# A nanobody against a cupin domain

Our target was a cupin type-2 domain-containing protein. The site spanned several of its beta strands, a short helix near the start of the chain, and neighbouring loops.

The target sequence was: MRIDFNQIQEMTMPCLHGGPGEMSARFFGGEGGKLISCRIHPGGGIGLHSHPTSDDVNFVLLGTGLAVCDGQEESLEPGVCHICKKGSEHSIQNTGEGDLVLLTVVVEREDGREKDT

The starting binder, a nanobody, was: QVQLVESGGGMVQPGGSLRLSCAASGFTFRRYMMAWVRRAPGKGPEWVSTIIDDGGLYYYADSVKGRFTISRDNAKNTLYLQMNSLKPEDTALYYCARTTYMGNLSTSGVNDYWGQGTQVTVSS

Predicted structure:
Amino acid sequence: MRIDFNQIQEMTMPCLHGGPGEMSARFFGGEGGKLISCRIHPGGGIGLHSHPTSDDVNFVLLGTGLAVCDGQEESLEPGVCHICKKGSEHSIQNTGEGDLVLLTVVVEREDGREKDT
Amino acid sequence: QVQLVESGGGMVQPGGSLRLSCAASGFTFRRYMMAWVRRAPGKGPEWVSTIIDDGGLYYYADSVKGRFTISRDNAKNTLYLQMNSLKPEDTALYYCARTTYMGNLSTSGVNDYWGQGTQVTVSS
Repeated sequence: MRIDFNQIQEMTMPCLHGGPGEMSARFFGGEGGKLISCRIHPGGGIGLHSHPTSDDVNFVLLGTGLAVCDGQEESLEPGVCHICKKGSEHSIQNTGEGDLVLLTVVVEREDGREKDT
Repeated sequence: QVQLVESGGGMVQPGGSLRLSCAASGFTFRRYMMAWVRRAPGKGPEWVSTIIDDGGLYYYADSVKGRFTISRDNAKNTLYLQMNSLKPEDTALYYCARTTYMGNLSTSGVNDYWGQGTQVTVSS
């Protein structure tokens, strides 16, 4: 499967989960999870939320930010991967003057890929 | 088998309201983004609104913004569209769609399942 994110419309929206400011994102997803290419604009942040069924993997491509994961602060800068594991909660704040650019992979952990057949 | 069954269409006068429903079955509804798409007579499909899997984010075409409200009930596997302040140009066949994209269809075109549609007619 080949997915060309350049052909996915970028949508500008309020930051997810009641966070401040705005973000611009491209979404691809289905039963197994989601792929998200996003830019959190200055002053923006994804609000505190939990991942009861999934891992939320965030590669930082550009900018600076702060994640709070299960109450622990994690600095975000290019080359860092922030992971919110299944059963955890986190928020992500842009702390820089430019966009915080993330490539996000949400992996569902409660699907039929368990080898029970 | 994936099934999407729209209901709630009808005839109304301009300024009226309708609520559309879409009953979903044959897939894990809560894991999918959902959309409303409409087709007016003699026109191609027009994206109306999309809602993310948990309902926490939604987006509207400019032509319906402020008048239409998308929502979902994941416990009931049902998608909704509340349509207020209806206009003659809202006359169309309204489809419930399962989508893999958050955005309008004219650029991505990736709704992988569609219902049969429910007719909305707004006549003065």

All structures and binding outcomes were computed rather than measured. Numbering runs sequentially along each chain, not by an antibody scheme. Changed residues always belong to the binder, and their contact partners to the target. Each variant was built on the template, meaning the best design so far.

## Around the target's Phe27 and Glu31

We began with Met33→Phe/Leu105→Tyr. Met33, in CDR1, rested on Phe27, while Leu105, in CDR3, had no steady partner. The pair yielded a binder predicted to grip far more firmly, and it became the template. Phe33 reached Phe27, Phe28, Gly29 and Lys34, Tyr105 met Gln7 and Ile8, and the binder's Met102 gained a backbone hydrogen bond with Phe27. Either broad ring may have filled space at the interface.

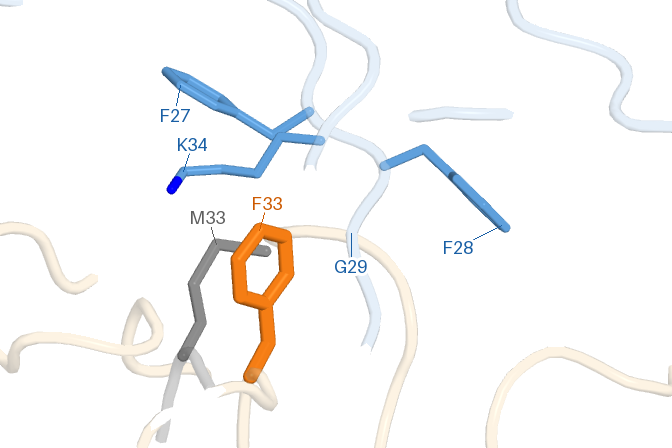
Met33→Phe is shown with the old side chain gray, the new one orange, and target Phe27, Phe28, Gly29 and Lys34 blue. In every panel, a dashed line is a polar contact in that particular model; the text counts only contacts that most of the models share.

Next came Leu57→Phe/Tyr105→Pro. Leu57, in CDR2, touched Met13 and Phe27, and Tyr105 touched Gln7 and Ile8. Afterwards, the binder showed a predicted loss in affinity. Phe57 added Leu16, but Pro105 held nothing, so losing the tyrosine was the likelier cost.

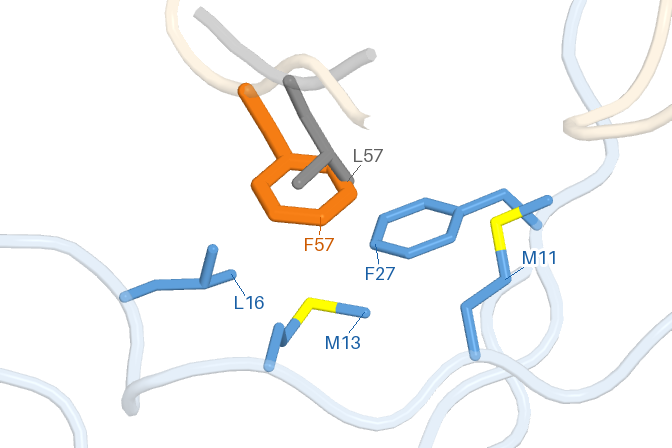
Leu57→Phe is shown beside target Met11, Met13, Leu16 and Phe27.

Thr99→Val/Met102→Val altered CDR3, where Thr99 grazed Gly29 and Met102 lay against Met11 and Phe27. This form was predicted to grip far less tightly. No reliable pose emerged, though valine may have been too short to replace methionine.

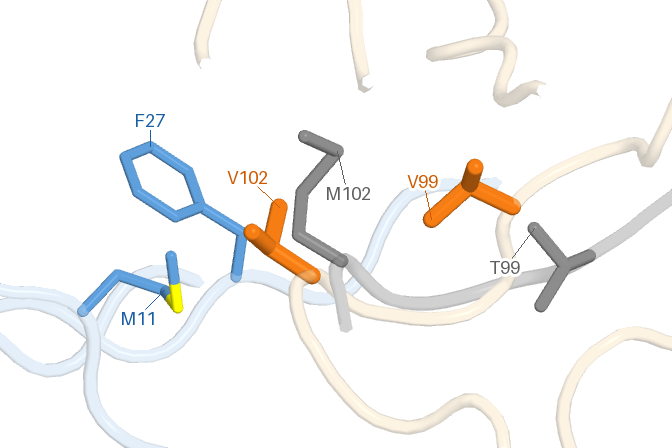
Thr99→Val/Met102→Val is shown near target Met11 and Phe27.

Arg31→Ile/Asn104→Leu replaced an arginine that contacted Glu31, Glu108 and Glu110, and an asparagine whose backbone bonded to Gln9. With these swapped in, the modelled binder ended up far weaker. Its placement was uncertain, but removing a positive charge from an acidic patch plausibly contributed.

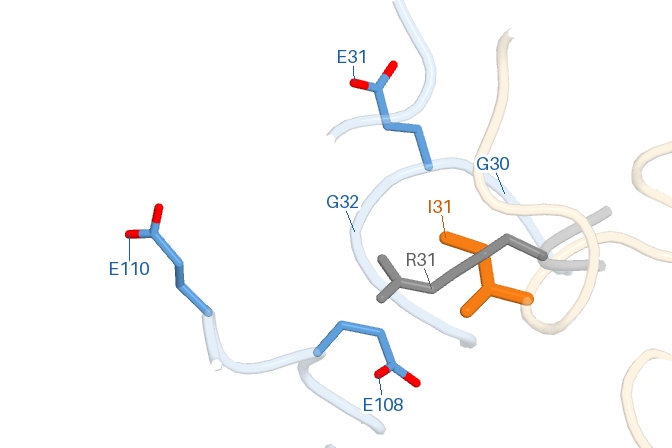
Arg31→Ile is shown with target Glu31, Glu108 and Glu110.

Then came Thr28→His/Thr99→Gln/Met102→Lys. Thr28 hydrogen-bonded to Glu31, Thr99 brushed Gly29, and Met102 touched Met11 and Phe27. In the model, the trio appeared to leave the binder far worse at binding. Without a dependable pose, no single change could be blamed.

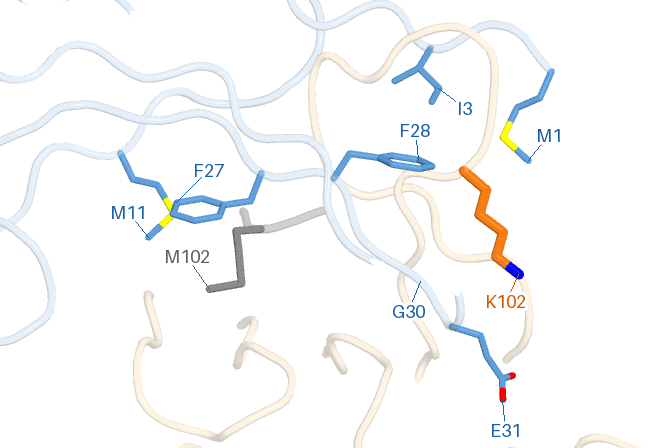
Met102→Lys is laid onto the template's pose near target Met11, Phe27 and Phe28.

## The binder's loops and the stretch around target Gln9

In Tyr32→Arg/Gly103→Pro, the tyrosine had touched Gly30 and bonded to Glu31, while the glycine only skimmed Gln9. The changes yielded a binder expected to grip more firmly, and both were kept. Arg32 hardly reached Glu31, but Pro103 lay against Gln9, Glu10 and Met11. The binder's Asn104 now paired backbones with Gln9, and its Ser106 bonded to the backbone of Gln7. Proline may have stiffened CDR3 in a suitable shape, although it was not tested alone.

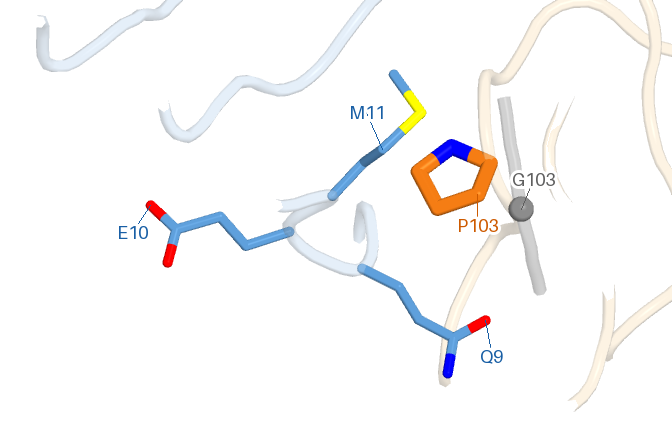
Gly103→Pro is shown beside target Gln9, Glu10 and Met11.

Tyr58→Thr/Gly109→Asp changed a CDR2 and a CDR3 residue, neither in steady contact. Afterwards, the binder showed a computed gain in affinity and became the template. Neither new residue engaged the target, so the contacts did not explain the gain.

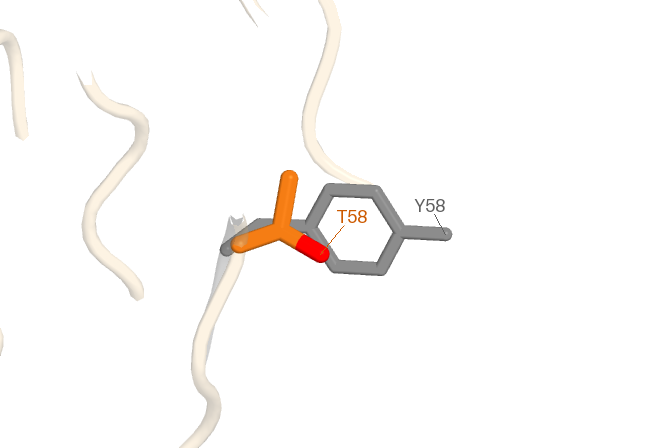
Tyr58→Thr is shown with no target residue close enough to draw.

Asn104→Leu/Tyr105→Thr involved the backbone partner of Gln9 and the ring lying on Gln7 and Ile8. This form was predicted to grip far less tightly. Leu104 lost contact and Thr105 kept only Ile8, suggesting that the loop had loosened.

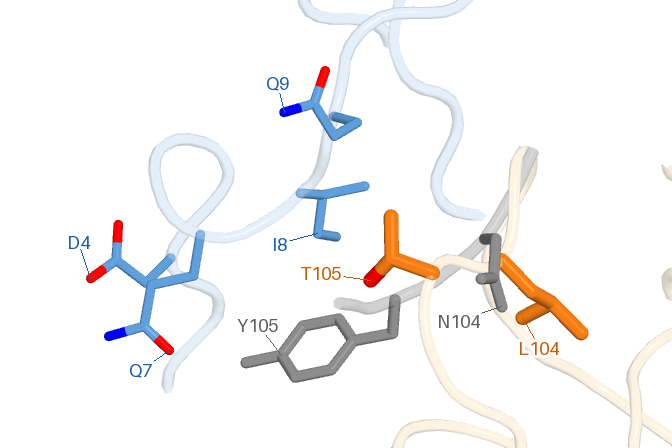
Asn104→Leu/Tyr105→Thr is shown near target Gln7, Ile8 and Gln9.

Asn104→Lys/Ser106→Lys replaced residues bonded to Gln9 and Gln7, respectively. With both lysines in, the modelled binder ended up far weaker. Lys104 paired backbones with Gln7, Lys106 held nothing, and the binder's Met102 left Met11 and Phe27. The loop seemed to have slipped along the target.

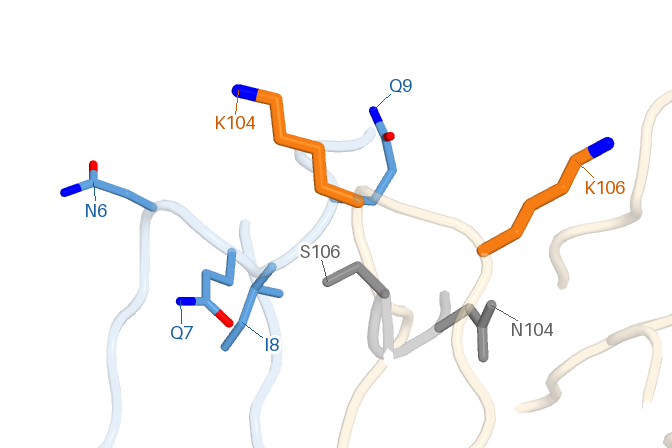
Asn104→Lys/Ser106→Lys is shown by target Asn6 through Gln9, with the template laid onto the new pose.

Arg32→Tyr/Asn104→Lys changed an arginine grazing Glu31 and, again, the partner of Gln9. In the model, this appeared to leave the binder far worse at binding. Tyr32 recovered its old contacts, but Lys104 moved to Gln7, and the binder's Met102 lost Met11 and its bond with Phe27. The same slip probably went uncompensated.

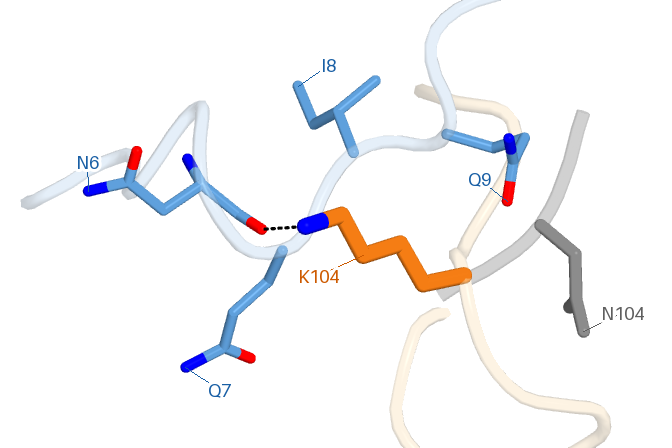
Asn104→Lys is shown by target Asn6 through Gln9, with the template laid onto the new pose.

In Ile52→Leu/Met102→Ile, the CDR2 isoleucine had no steady partner, and the methionine held Met11 and Phe27. The pair yielded a binder predicted to grip less firmly. Leu52 reached Phe27, while Ile102 kept Met11 but shifted its backbone bond to Gln9. The binder's Pro103 lost its packing, which may have outweighed the gains.

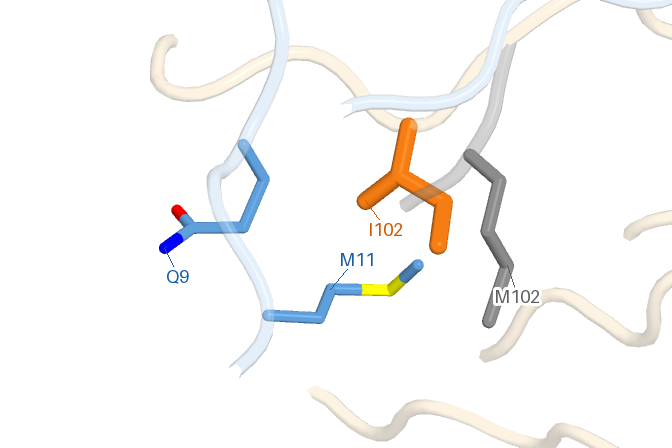
Met102→Ile is shown by target Gln9 and Met11, with the template laid onto the new pose.

Tyr59→Asn/Tyr105→His replaced two tyrosines, the first touching Met11 and bonding to Thr12, the second covering Gln7 and Ile8. Afterwards, the binder showed a large predicted loss in affinity. Asn59 scarcely reached Met11, His105 had no steady contact, and CDR3 lost backbone bonds to Gln7 and Gln9. Smaller, more polar side chains apparently could not cover these surfaces.

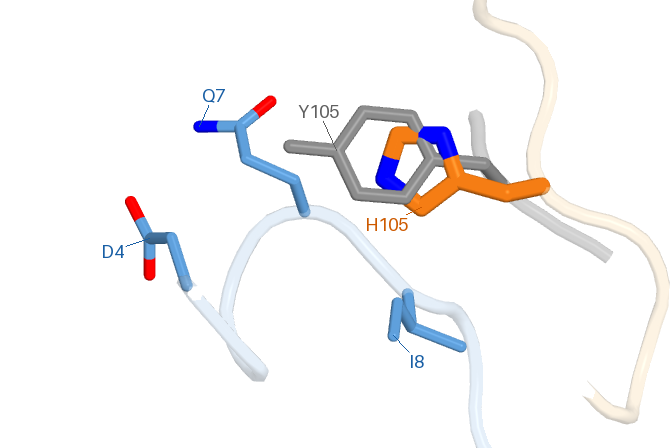
Tyr105→His is shown near target Asp4, Gln7 and Ile8.

Met102→Ile/Tyr105→Ile changed the residues resting on Met11 and Phe27, and on Gln7 and Ile8. This form was computed to grip far less tightly. There was no trustworthy pose to interpret, though both positions had supplied packing.

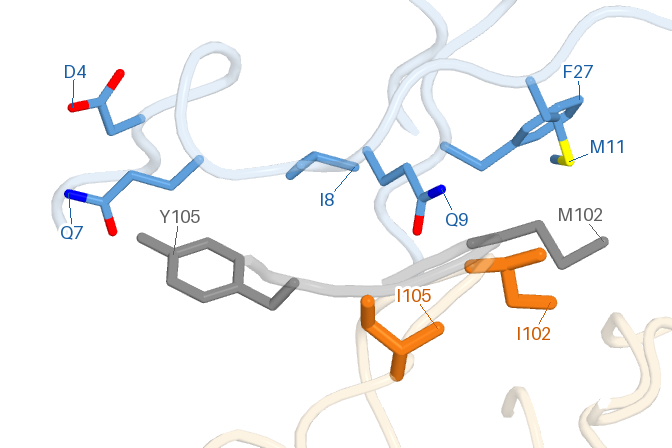
Met102→Ile/Tyr105→Ile is shown with target Gln7, Ile8, Met11 and Phe27.

Pro103→Lys/Asn104→Thr replaced the proline against Gln9 and Met11 and its neighbour bonded to Gln9. With these in place, the modelled binder ended up far weaker. Lys103 kept both partners, but the pose shifted, and the binder's Thr104 and Tyr105 lost contact. The loop's shape may have depended on the original pair.

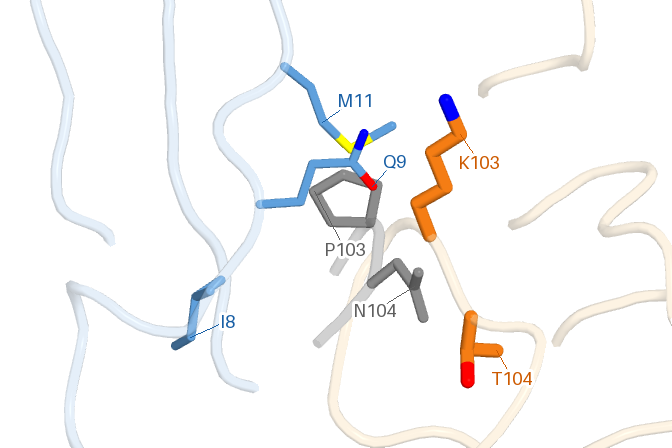
Pro103→Lys/Asn104→Thr is shown beside target Ile8, Gln9 and Met11.

## CDR2 and CDR3 across the target's strands

In Thr100→Val/Met102→Val, the threonine had touched Phe28 and paired backbones with Gly29, as the methionine had with Phe27. In the model, the valines appeared to leave the binder far worse at binding. The pose was unresolved, as with the earlier Val102 variant, which cast suspicion on that shared change.

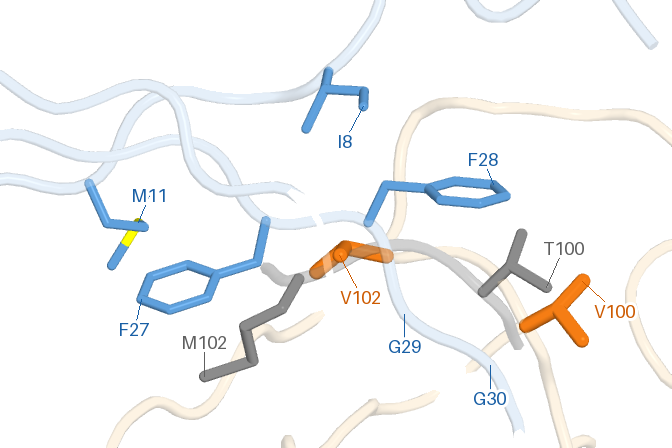
Thr100→Val/Met102→Val is shown near target Met11, Phe27, Phe28 and Gly29.

Asp53→Asn/Leu57→Trp involved an aspartate salt-bridged to Lys34 and a leucine against Met11, Met13 and Phe27. The pair yielded a binder expected to grip far less firmly. Asn53 made only a hydrogen bond to Lys34, Trp57 traded Met11 for Leu16, and CDR3 lost bonds to Gln7 and Gln9. Lost charge, added bulk or both could have been responsible.

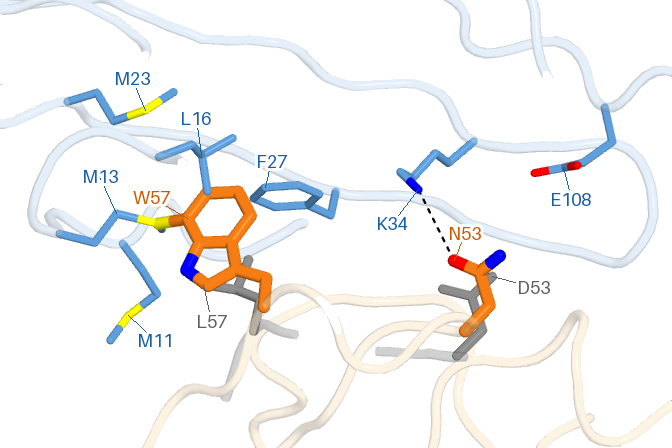
Asp53→Asn/Leu57→Trp is shown with target Met11, Met13, Leu16, Phe27 and Lys34.

Leu57→Ile/Met102→Pro/Asn104→Lys changed that same leucine and the backbone partners of Phe27 and Gln9. Afterwards, the binder showed a predicted gain in affinity, and all three changes were kept. Ile57 retained the leucine's contacts. Pro102 lay on Ile8 and Gln9 and paired backbones with Gln9. Lys104 stretched along Asn6 through Gln9, bonding to the backbones of Asn6 and Gln7, despite the like charge of target Arg26 nearby.

Lys104 had moved to Gln7 before, but now position 102 took over Gln9. The two changes may therefore have supported one shifted arrangement, although a contribution from Ile57 could not be excluded.

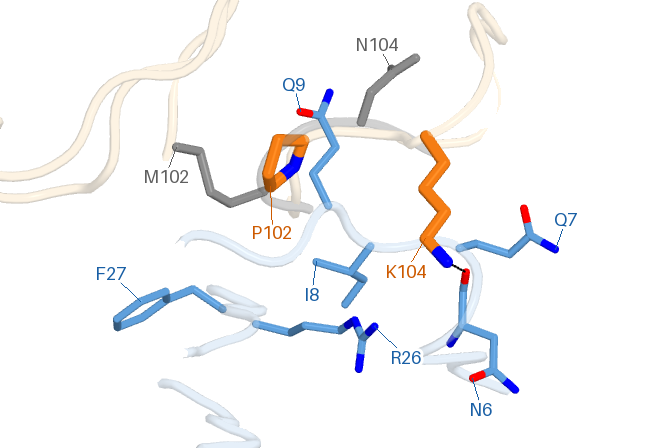
Met102→Pro/Asn104→Lys is shown by target Asn6 through Gln9, Arg26 and Phe27, with the template laid onto the new pose.

## The whole interface

That variant was the best overall, with a confidently modelled interface and far stronger predicted binding than the start. It carried Tyr32→Arg/Met33→Phe/Leu57→Ile/Tyr58→Thr/Met102→Pro/Gly103→Pro/Asn104→Lys/Leu105→Tyr/Gly109→Asp.

Its sequence was: QVQLVESGGGMVQPGGSLRLSCAASGFTFRRRFMAWVRRAPGKGPEWVSTIIDDGGITYYADSVKGRFTISRDNAKNTLYLQMNSLKPEDTALYYCARTTYPPKYSTSDVNDYWGQGTQVTVSS

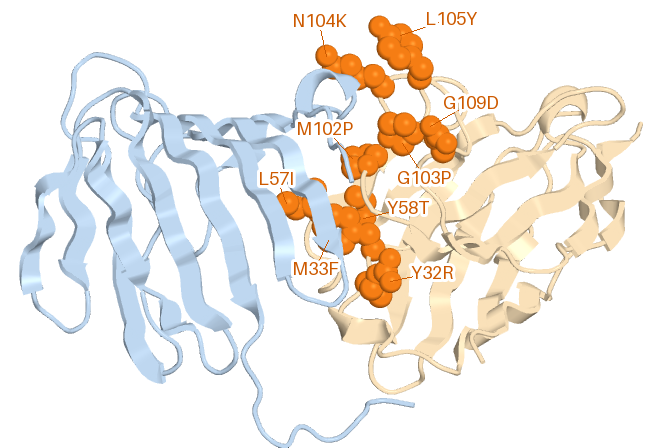
The final complex is shown with the target pale blue, the binder pale orange, and side chains differing from the start as orange spheres.

So what did this target want? Over its hydrophobic strand surface at Met11, Met13 and Phe27, the predictions favored a binder with an aromatic ring at 33, a medium aliphatic side chain at 57 and tyrosine at 59. They also favored complementary charges, with binder Arg31 facing target Glu108 and Glu110, and binder Asp53 facing target Lys34.

In CDR3, they favored backbone pairing with target Gly29, Gln9 and Gln7, supplied by binder Thr100, Pro102 and Lys104, alongside proline at 103 and tyrosine at 105. The predictions argued against valine or isoleucine at 102, bulky rings at 57, replacing Tyr105, neutralizing the charge pairs, and introducing Lys104 without its companion changes. Because every variant combined changes, these preferences applied most securely to the combinations themselves.